# Substitutions in an antibody Fv modelled against Micromonospora flavin reductase

The starting design was an antibody Fv modelled against a flavin reductase sequence from Micromonospora.

Target: MSTHGPVLPIWSCDGCGAPWPCATRRRELQAEFVDAPMSLALYMGSQFVRAAEDLTRAPAGTLHRRFLGWLR

Starting Fv: VH: QVQLQQSGAELVKPGASVKLSCKASGYTSTSYLIYWVKQRPGQGLEWIGEINPKKDEKNFNEKFKSKATLTVDKSSSTAYMQLSSLTSEDSAVYYCTRPHPPDYWGQGTLVTVSA VL: DIQMTQSPASLSVSVGETVTITCRASENIDDGLAWYQQKQGKSPQLLVYAADLLMDGVPSRFSGSGSGTQYSLKINSLQSEDFGSYYCQHIDSNSRTFGGGTKLEIK

Computed backbone of the complex, before any changes:
């Protein structure tokens, strides 16, 4: 299990305090899903939906970029 | 109610060491990072380093690696920062903070290094 | 090490004006940026997290924006309680760099 998981409902990184997903978590996820980019996109899409329910004051475009914009 | 209570002001001589404390109450301090931040009079904020008591991990600003030592006493929910080989450049207010939003800051500890 | 360049260093303005404070990162920081307010003699307080998420209790006249290497804090209709110092901070797994600060003074 990653030590860089989200602290809900704030969505900060448990391991470093950065906005989740932090740089370390992004690298871990890219490595875990190196041969499965669609699965990574689906996983991050599900996290985005959960985060949108918690972070109601966050602008939607920025939240989308944060959760999905780093995917290739 | 979450509080970070810091130790009182220190007046110390050059070359000495000082140990500052930051006592957490109102939450489980062993579950969260504690940052230490320096602010010289009339100057900005500098991140010194952090301690993660849950993972027994520490990270430092390279500038402070040889200056600061961070520890935690889990039984008293108290974090400590020791500053060594003090010079006048170390005269500052030192804050502890829990950086996970919402943030909580200690009130600051003034350290004055004077001959 | 990522450098955070904050400008202006100081600003003299009147109540009711709109101000913008900027922070430039030496490389892309992917919205890993926070804004703090520090009133004279007080501890800093988080205003904005993750570039544009306002903390609970922060007035809506504050807003954060930007992406990549360029970020801004905007204060519309400045109020007397808004004077003080403002700091950006890059927050990521291994970086906690503060900008140099902006002192906001009453004209």
């Amino acid at each position: 299990m990653s030590t860089h998981g989200p602290v809900l409902p704030i969505w900060s990184c448990d391991g470093c305090g950065a906005p989740w997903p932090c740089a370390t978590r992004r690298r871990e996820l890219q490595a875990e899903f190196v041969d499965a980019p669609m699965s990574l996109a689906l996983y991050m899409g599900s996290q985005f939906v959960r985060a949108a329910e918690d972070l109601t004051r966050a602008p939607a475009g920025t939240l989308h970029r944060r959760f999905l914009g780093w995917l290739r | 109610q979450v509080q970070l209570q810091q130790s009182g002001a220190e007046l110390v001589k050059p070359g000495a060491s000082v140990k500052l404390s930051c006592k957490a109450s109102g939450y489980t301090s062993t579950s969260y990072l504690i940052y230490w931040v320096k602010q010289r009079p009339g100057q900005g904020l500098e991140w010194i380093g952090e301690i993660n008591p849950k993972k027994d991990e520490k990270n430092f600003n390279e500038k402070f690696k040889s200056k600061a030592t961070l520890t935690v006493d889990k039984s008293s929910s108290t974090a400590y920062m020791q500053l060594s080989s003090l010079t006048s450049e170390d005269s500052a207010v030192y804050y502890c903070t829990r950086p996970h939003p919402p943030d909580y800051w200690g009130q600051g500890t003034l350290v004055t290094v004077s001959a | 090490d990522i450098q955070m360049t904050q400008s202006p260093a100081s600003l003299s303005v009147s109540v009711g004006e709109t101000v913008t404070i900027t922070c430039r990162a030496s490389e892309n920081i992917d919205d890993g940026l926070a804004w703090y307010q520090q009133k004279q003699g007080k501890s800093p307080q988080l205003l904005v997290y993750a570039a544009d998420l306002l903390m609970d209790g922060v007035p809506s006249r504050f807003s954060g924006s930007g992406s990549g290497t360029q970020y801004s804090l905007k204060i519309n209709s400045l109020q007397s309680e808004d004077f003080g110092s403002y700091y950006c901070q890059h927050i990521d797994s291994n970086s906690r760099t503060f900008g140099g600060g902006t002192k906001l003074e009453i004209k």

Residues are numbered sequentially along each chain, and those without a VH or VL label belong to the target. Both chains met the target loop running from Asp14 to Pro19. VL also reached the helical residues Ala23, Thr24, Arg26, Thr62 and Arg65, with VL Asp30 and VL Asp31 forming salt bridges to Arg26 and Arg65, respectively.

All structures and effects were computed, not measured. Each mutant was compared with the reference, the best design up to that point.

## VL D92G

VL Asp92, in CDR-L3, hydrogen-bonded to the backbone of Ala23. D92G rendered the binder more potent in the prediction and was kept. The glycine only grazed Cys16 and Ala18, but VL Ile91 gained contact with Gly17, so a more flexible loop may have settled closer.

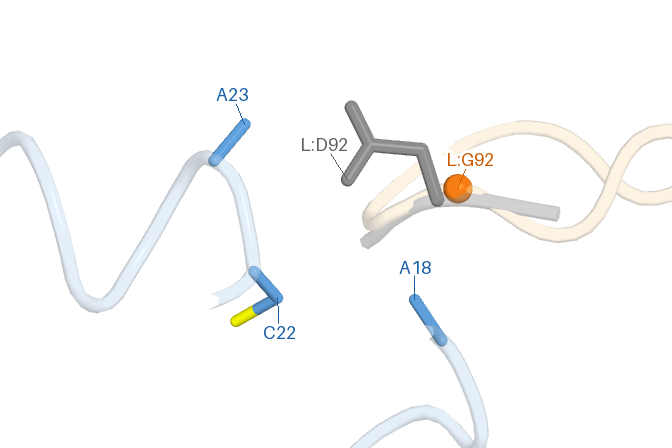
VL D92G near Ala18, Cys22 and Ala23, with the old side chain gray, the new one orange and target residues blue. In every panel, a dashed line is a polar contact in that particular model; the description keeps to bonds found in a majority of the models.

## VL D52W

VL Asp52, in CDR-L2, touched Pro59 and hydrogen-bonded to Thr62. Introduced into this binder, D52W was a large improvement for predicted binding and was carried forward. The indole lay against Leu55, Arg57, Ala58, Pro59 and Thr62. Covering this largely nonpolar patch apparently outweighed the hydrogen bonds lost here and at VH Tyr35, VH His100 and VL Leu54.

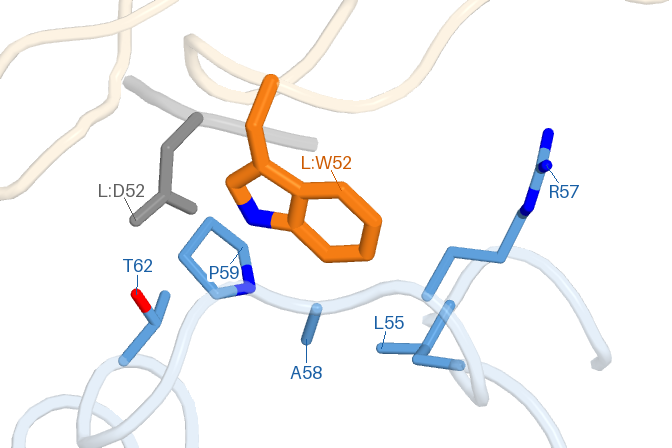
VL D52W with Leu55, Arg57, Ala58, Pro59 and Thr62.

## VL L53G

VL Leu53, also in CDR-L2, rested against Ile10. The L53G mutant showed a loss of predicted affinity and was discarded. Glycine made no lasting contact, suggesting that the leucine had supplied useful hydrophobic cover.

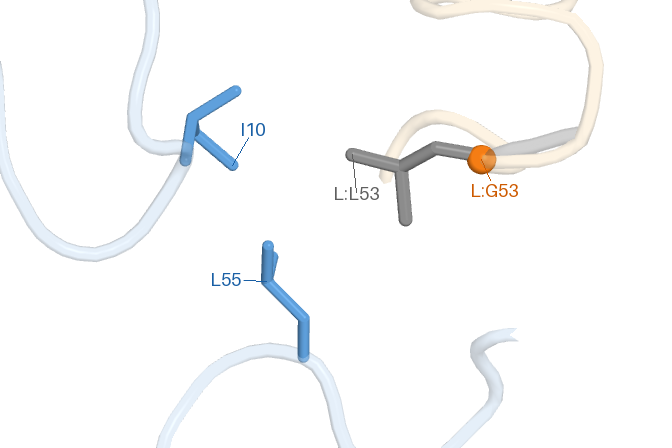
VL L53G beside Ile10 and Leu55.

## VH T30K

VH Thr30, in CDR-H1, had no consistent contact with the target. T30K seemed inconsequential for modelled binding and was not kept. The lysine merely brushed Asp14, forming no salt bridge.

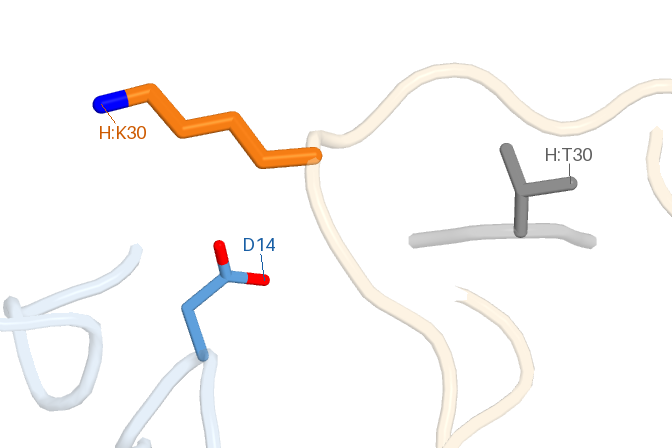
VH T30K near Asp14, with the old binder superposed on the new pose.

## VH H100R

VH His100, in CDR-H3, lay against Asp14 and Gly17. Predicted affinity for the H100R mutant stayed about the same, and histidine was retained. Arginine formed a salt bridge with Asp14, which perhaps only compensated for the lost packing.

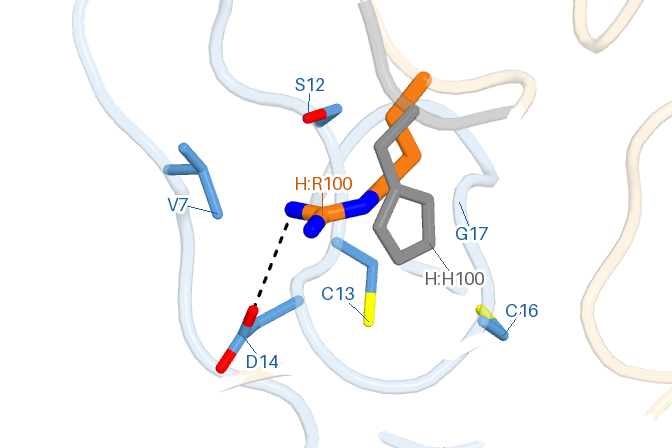
VH H100R with Val7, Ser12, Cys13, Asp14, Cys16 and Gly17.

## VH K55A

VH Lys55, in CDR-H2, touched Thr3. K55A left the binder neither more nor less potent in the model and was set aside. Alanine still reached Thr3, while VH His100 gained hydrogen bonds to the backbone of Cys13 and Asp14. The lysine's charge appeared dispensable.

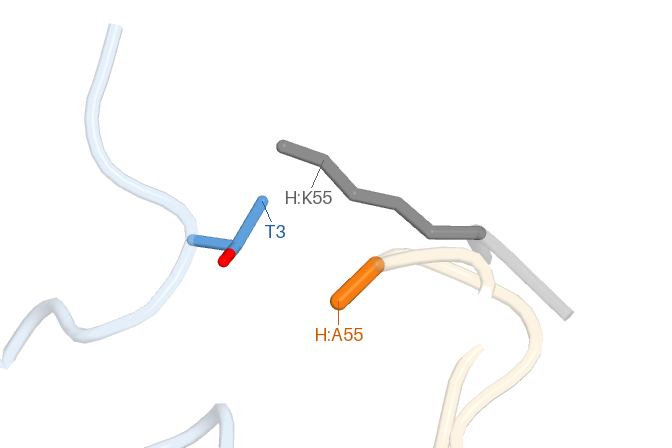
VH K55A near Thr3, with the old binder superposed on the new pose.

## VL I91E

VL Ile91, in CDR-L3, sat against Gly17 and Ala18. I91E was a severe setback for predicted binding and was rejected. The mutant could not be placed reliably on the target, so its contacts were unknown. Burying a carboxylate against these small, uncharged residues would plausibly be costly.

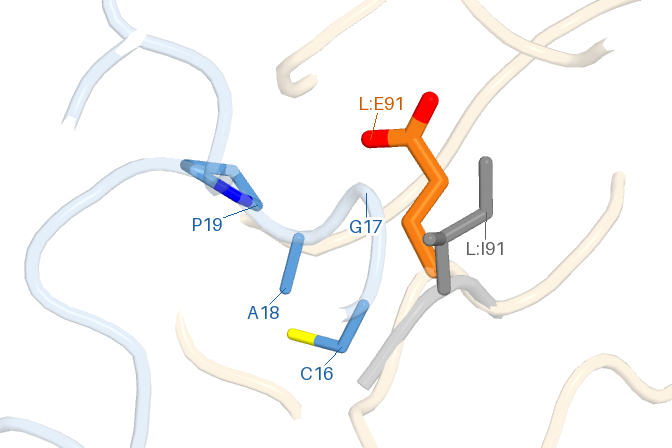
VL I91E, superposed on the earlier design's pose, beside Cys16, Gly17, Ala18 and Pro19.

## VL A50P

VL Ala50, in CDR-L2, contacted Pro19. The A50P mutant suffered a large loss of predicted affinity and was dropped. Proline still met Pro19, but neighbouring VL Tyr49 lost its packing with Ile10 and Pro19 and its hydrogen bond to Ala18. Proline's constrained backbone probably displaced the tyrosine.

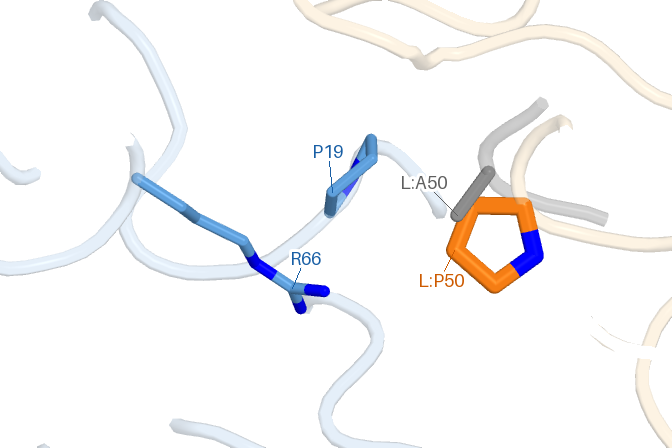
VL A50P with Pro19 and Arg66.

## VL Y49F

VL Tyr49, a framework residue, nestled against Ile10, Ser12 and Pro19 and hydrogen-bonded to the backbone of Gly17 and Ala18. Y49F seemed to make little difference to modelled binding, and tyrosine stayed. Phenylalanine preserved the packing without the hydrogen bonds, implying that the ring mattered more than the hydroxyl.

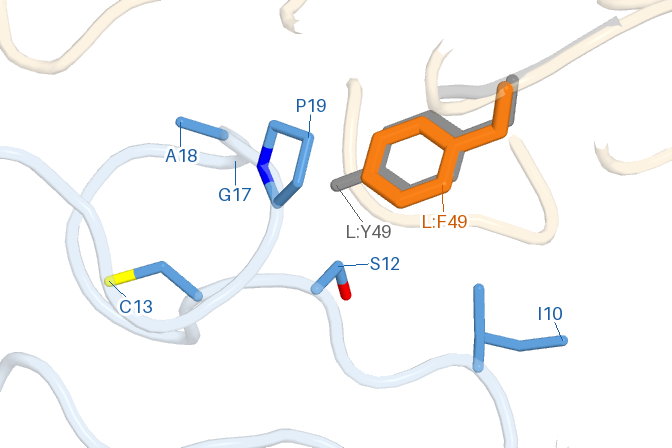
VL Y49F with Ile10, Ser12, Cys13, Gly17, Ala18 and Pro19.

## VH L33S

VH Leu33, in CDR-H1, leaned on Cys16. Predicted affinity for the L33S mutant was essentially unchanged, and the reference stood. Serine did not maintain the contact, which had apparently contributed little.

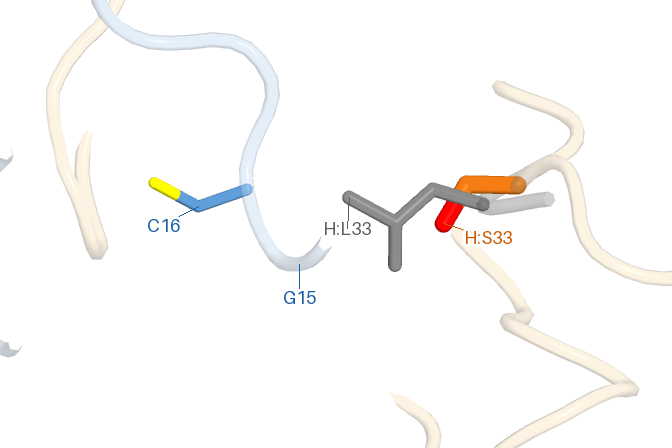
VH L33S near Gly15 and Cys16.

## VL Y49K

VL Tyr49, with its ring against Ile10, Ser12 and Pro19, was next changed to lysine. Y49K rendered the binder less potent in the prediction and was discarded. Lysine hydrogen-bonded to the Gly17 backbone but lost the ring's packing, while VH Leu33 left Cys16 and VL Ile91 left Ala18. Together with Y49F, this suggested that a polar contact could not replace the aromatic surface.

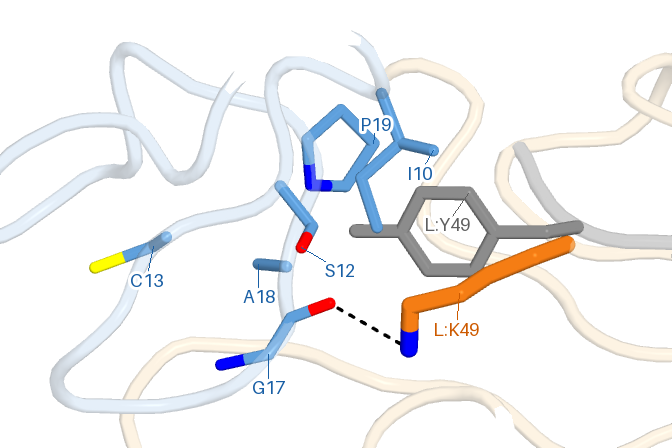
VL Y49K with Ile10, Ser12, Cys13, Gly17, Ala18 and Pro19.

## VH P53T, D56G and P102R with VL S93D

VH Pro53 and VH Asp56 in CDR-H2, and VH Pro102 in CDR-H3, made no regular target contact. VL Ser93, in CDR-L3, hydrogen-bonded to Ala23 and Thr24. Introduced together, the four substitutions improved predicted binding and became the reference.

VL Asp93 kept the Thr24 hydrogen bonds, contacted Cys16 and Cys22, and formed a salt bridge with Arg27. VH Arg102 grazed Pro9 and Ile10, while the new CDR-H2 residues remained clear of the target. VH Pro99 gained contact with Cys16 and VH Pro101 with Ser12, and VH Lys55 left Thr3. The salt bridge was a plausible contributor, but no substitution was tested alone.

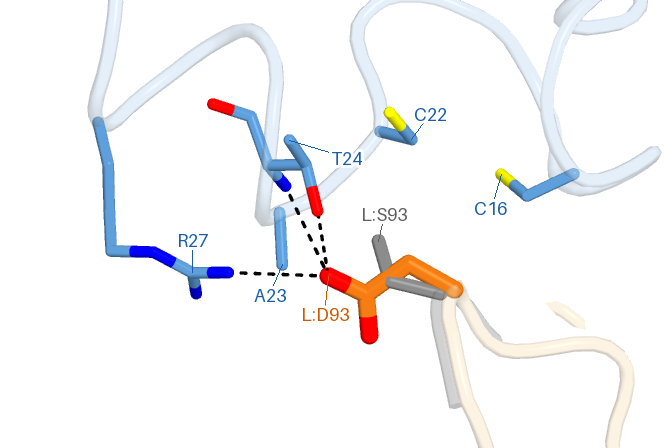
VL S93D with Cys16, Cys22, Ala23, Thr24 and Arg27.

## VH T30K in the new reference

VH Thr30 now hydrogen-bonded to Asp14. The T30K mutant showed about equal predicted affinity and was not adopted. Lysine again only skimmed Asp14, so the threonine's hydrogen bond appeared to be worth little.

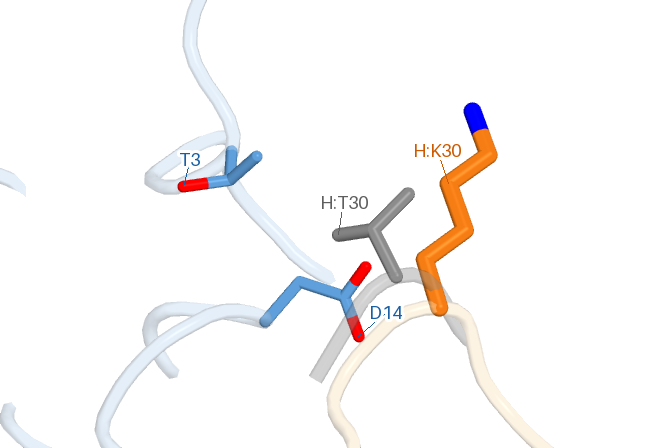
VH T30K near Thr3 and Asp14.

## VH L33G with VL D31E, Y49G and I91V

VH Leu33 grazed Gly15 and Cys16, VL Asp31 paired with Arg65, VL Tyr49 held its site by Pro19, and VL Ile91 touched Ala18. This combination seemed strongly unfavorable to modelled binding and was rejected. VL Glu31 kept the salt bridge and VL Val91 shifted to Gly17, but neither glycine engaged the target. VH Pro99 lost Cys16 and VH Pro101 lost Ser12. Removal of the aromatic ring was a likely cause, though not an isolated one.

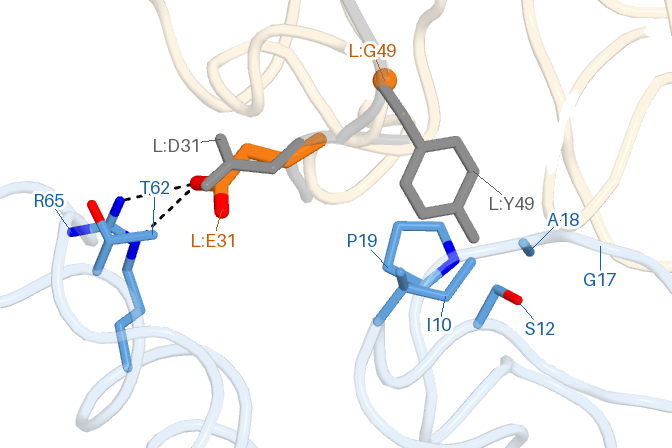
VL Y49G and D31E with Ile10, Ser12, Gly17, Ala18, Pro19, Thr62 and Arg65.

## VH S29F

VH Ser29, in CDR-H1, lay clear of the target. Predicted affinity for the S29F mutant fell sharply, and serine was retained. Phenylalanine made no contact either, although VH Pro99 lost Cys16. The contacts did not explain so large an effect.

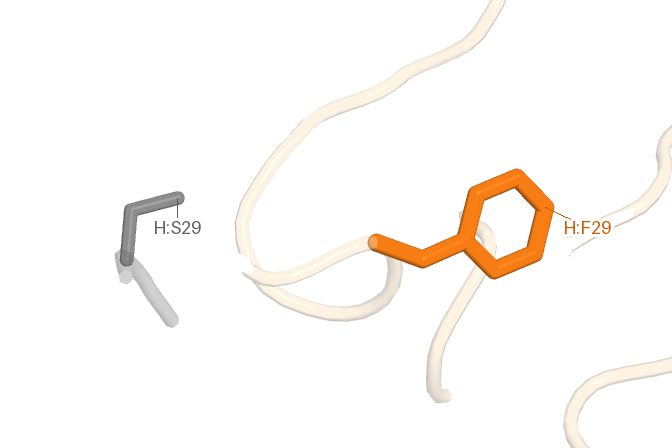
VH S29F, with the old binder superposed on the new pose and no target residue near enough to draw.

## VH S31L

VH Ser31, in CDR-H1, lightly touched Asp14. S31L left the binder's predicted potency about the same and was not kept. Leucine made fuller contact with Asp14, but a hydrophobic side chain probably gained little against a carboxylate.

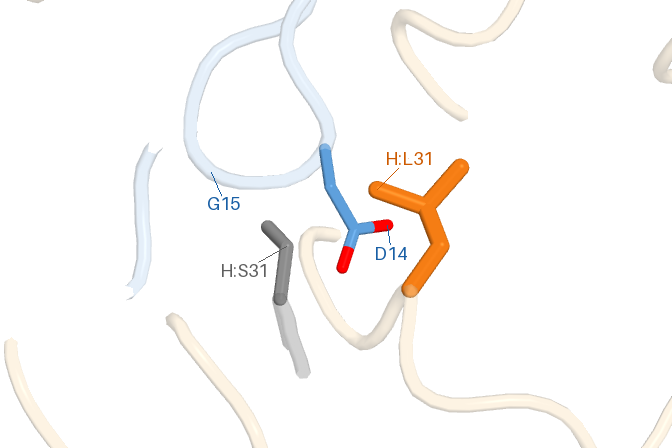
VH S31L near Asp14 and Gly15.

## VH S29K with VL Y49I, A50M and I91Y

VH Ser29 was off the interface, whereas VL Tyr49, Ala50 and Ile91 gathered around Ala18 and Pro19. Together, these substitutions were a major setback for predicted binding and were discarded. VL Met50 still met Pro19 and VL Tyr91 spanned Gly17 to Pro19, but VL Ile49 and VH Lys29 made no persistent contact, and VH Pro99 lost Cys16. Losing the ring at VL position 49 or crowding the loop may have been responsible, but the effects could not be separated.

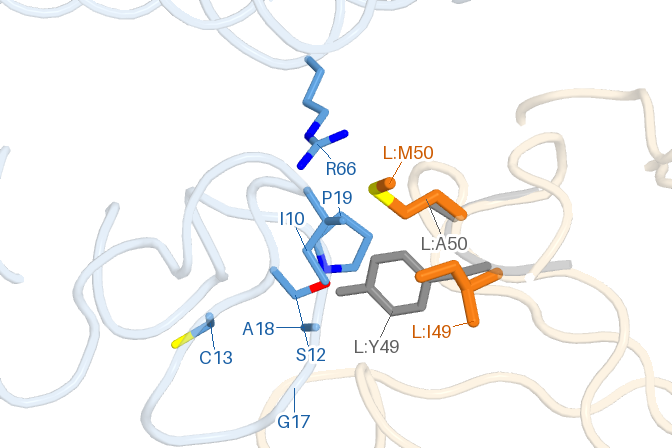
VL Y49I and A50M with Ile10, Ser12, Cys13, Gly17, Ala18, Pro19 and Arg66.

## VH K55N and P101G with VL W52D and I91V

VH Lys55 was off the interface, VH Pro101 contacted Ile10 and Ser12, VL Trp52 covered the patch around Ala58, and VL Ile91 touched Ala18. The mutant showed a large loss of predicted affinity and was rejected. Neither new VH residue engaged the target, VL Val91 moved to Gly17, and VL Asp52 reached only Pro59 and Thr62, although VL Leu53 and VL Leu54 gained contacts around Arg57. Given the earlier D52W result, its reversal probably explained part of the loss.

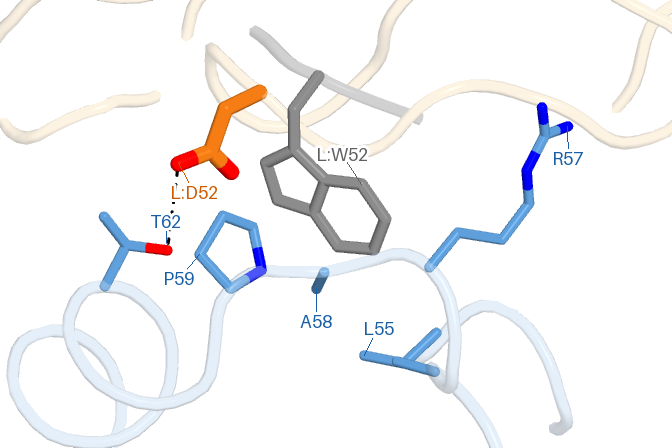
VL W52D with Leu55, Arg57, Ala58, Pro59 and Thr62.

## The final design and what the target favored

The best design carried VH P53T, D56G and P102R with VL D52W, D92G and S93D. Its interface was modelled with confidence, and it was predicted to bind far better than the starting Fv.

Final Fv: VH: QVQLQQSGAELVKPGASVKLSCKASGYTSTSYLIYWVKQRPGQGLEWIGEINTKKGEKNFNEKFKSKATLTVDKSSSTAYMQLSSLTSEDSAVYYCTRPHPRDYWGQGTLVTVSA VL: DIQMTQSPASLSVSVGETVTITCRASENIDDGLAWYQQKQGKSPQLLVYAAWLLMDGVPSRFSGSGSGTQYSLKINSLQSEDFGSYYCQHIGDNSRTFGGGTKLEIK

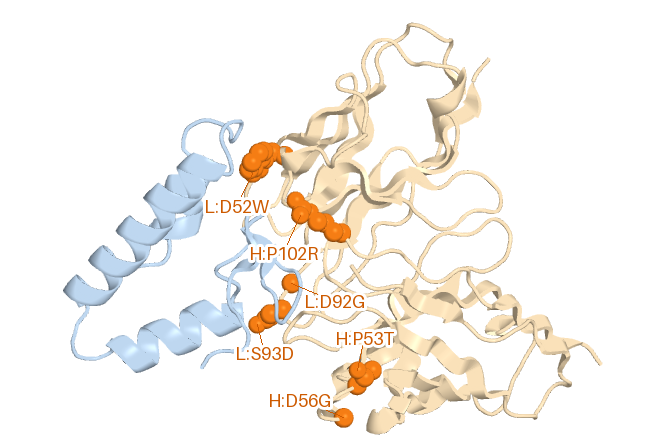
The final complex, with the target pale blue, the binder pale orange and the side chains that differ from the start as orange spheres.

The predictions favored a binder anchored mainly through VL: tryptophan at position 52 over the patch from Leu55 to Thr62, and an aromatic ring at 49 against Ile10, Ser12 and Pro19. Around these, they favored alanine at VL 50, hydrophobic residues at VL 53 and 91, and glycine at VL 92. Acidic residues at VL 30, 31 and 93 paired with Arg26, Arg65 and Arg27, respectively, although their individual value was not established.

On VH, Pro99 and Pro101 supplied packing, while new contacts with Asp14 brought no predicted gain. The substitutions to avoid, according to the predictions, were lysine at VL 49, proline at VL 50, glycine at VL 53, glutamate at VL 91 and phenylalanine at VH 29.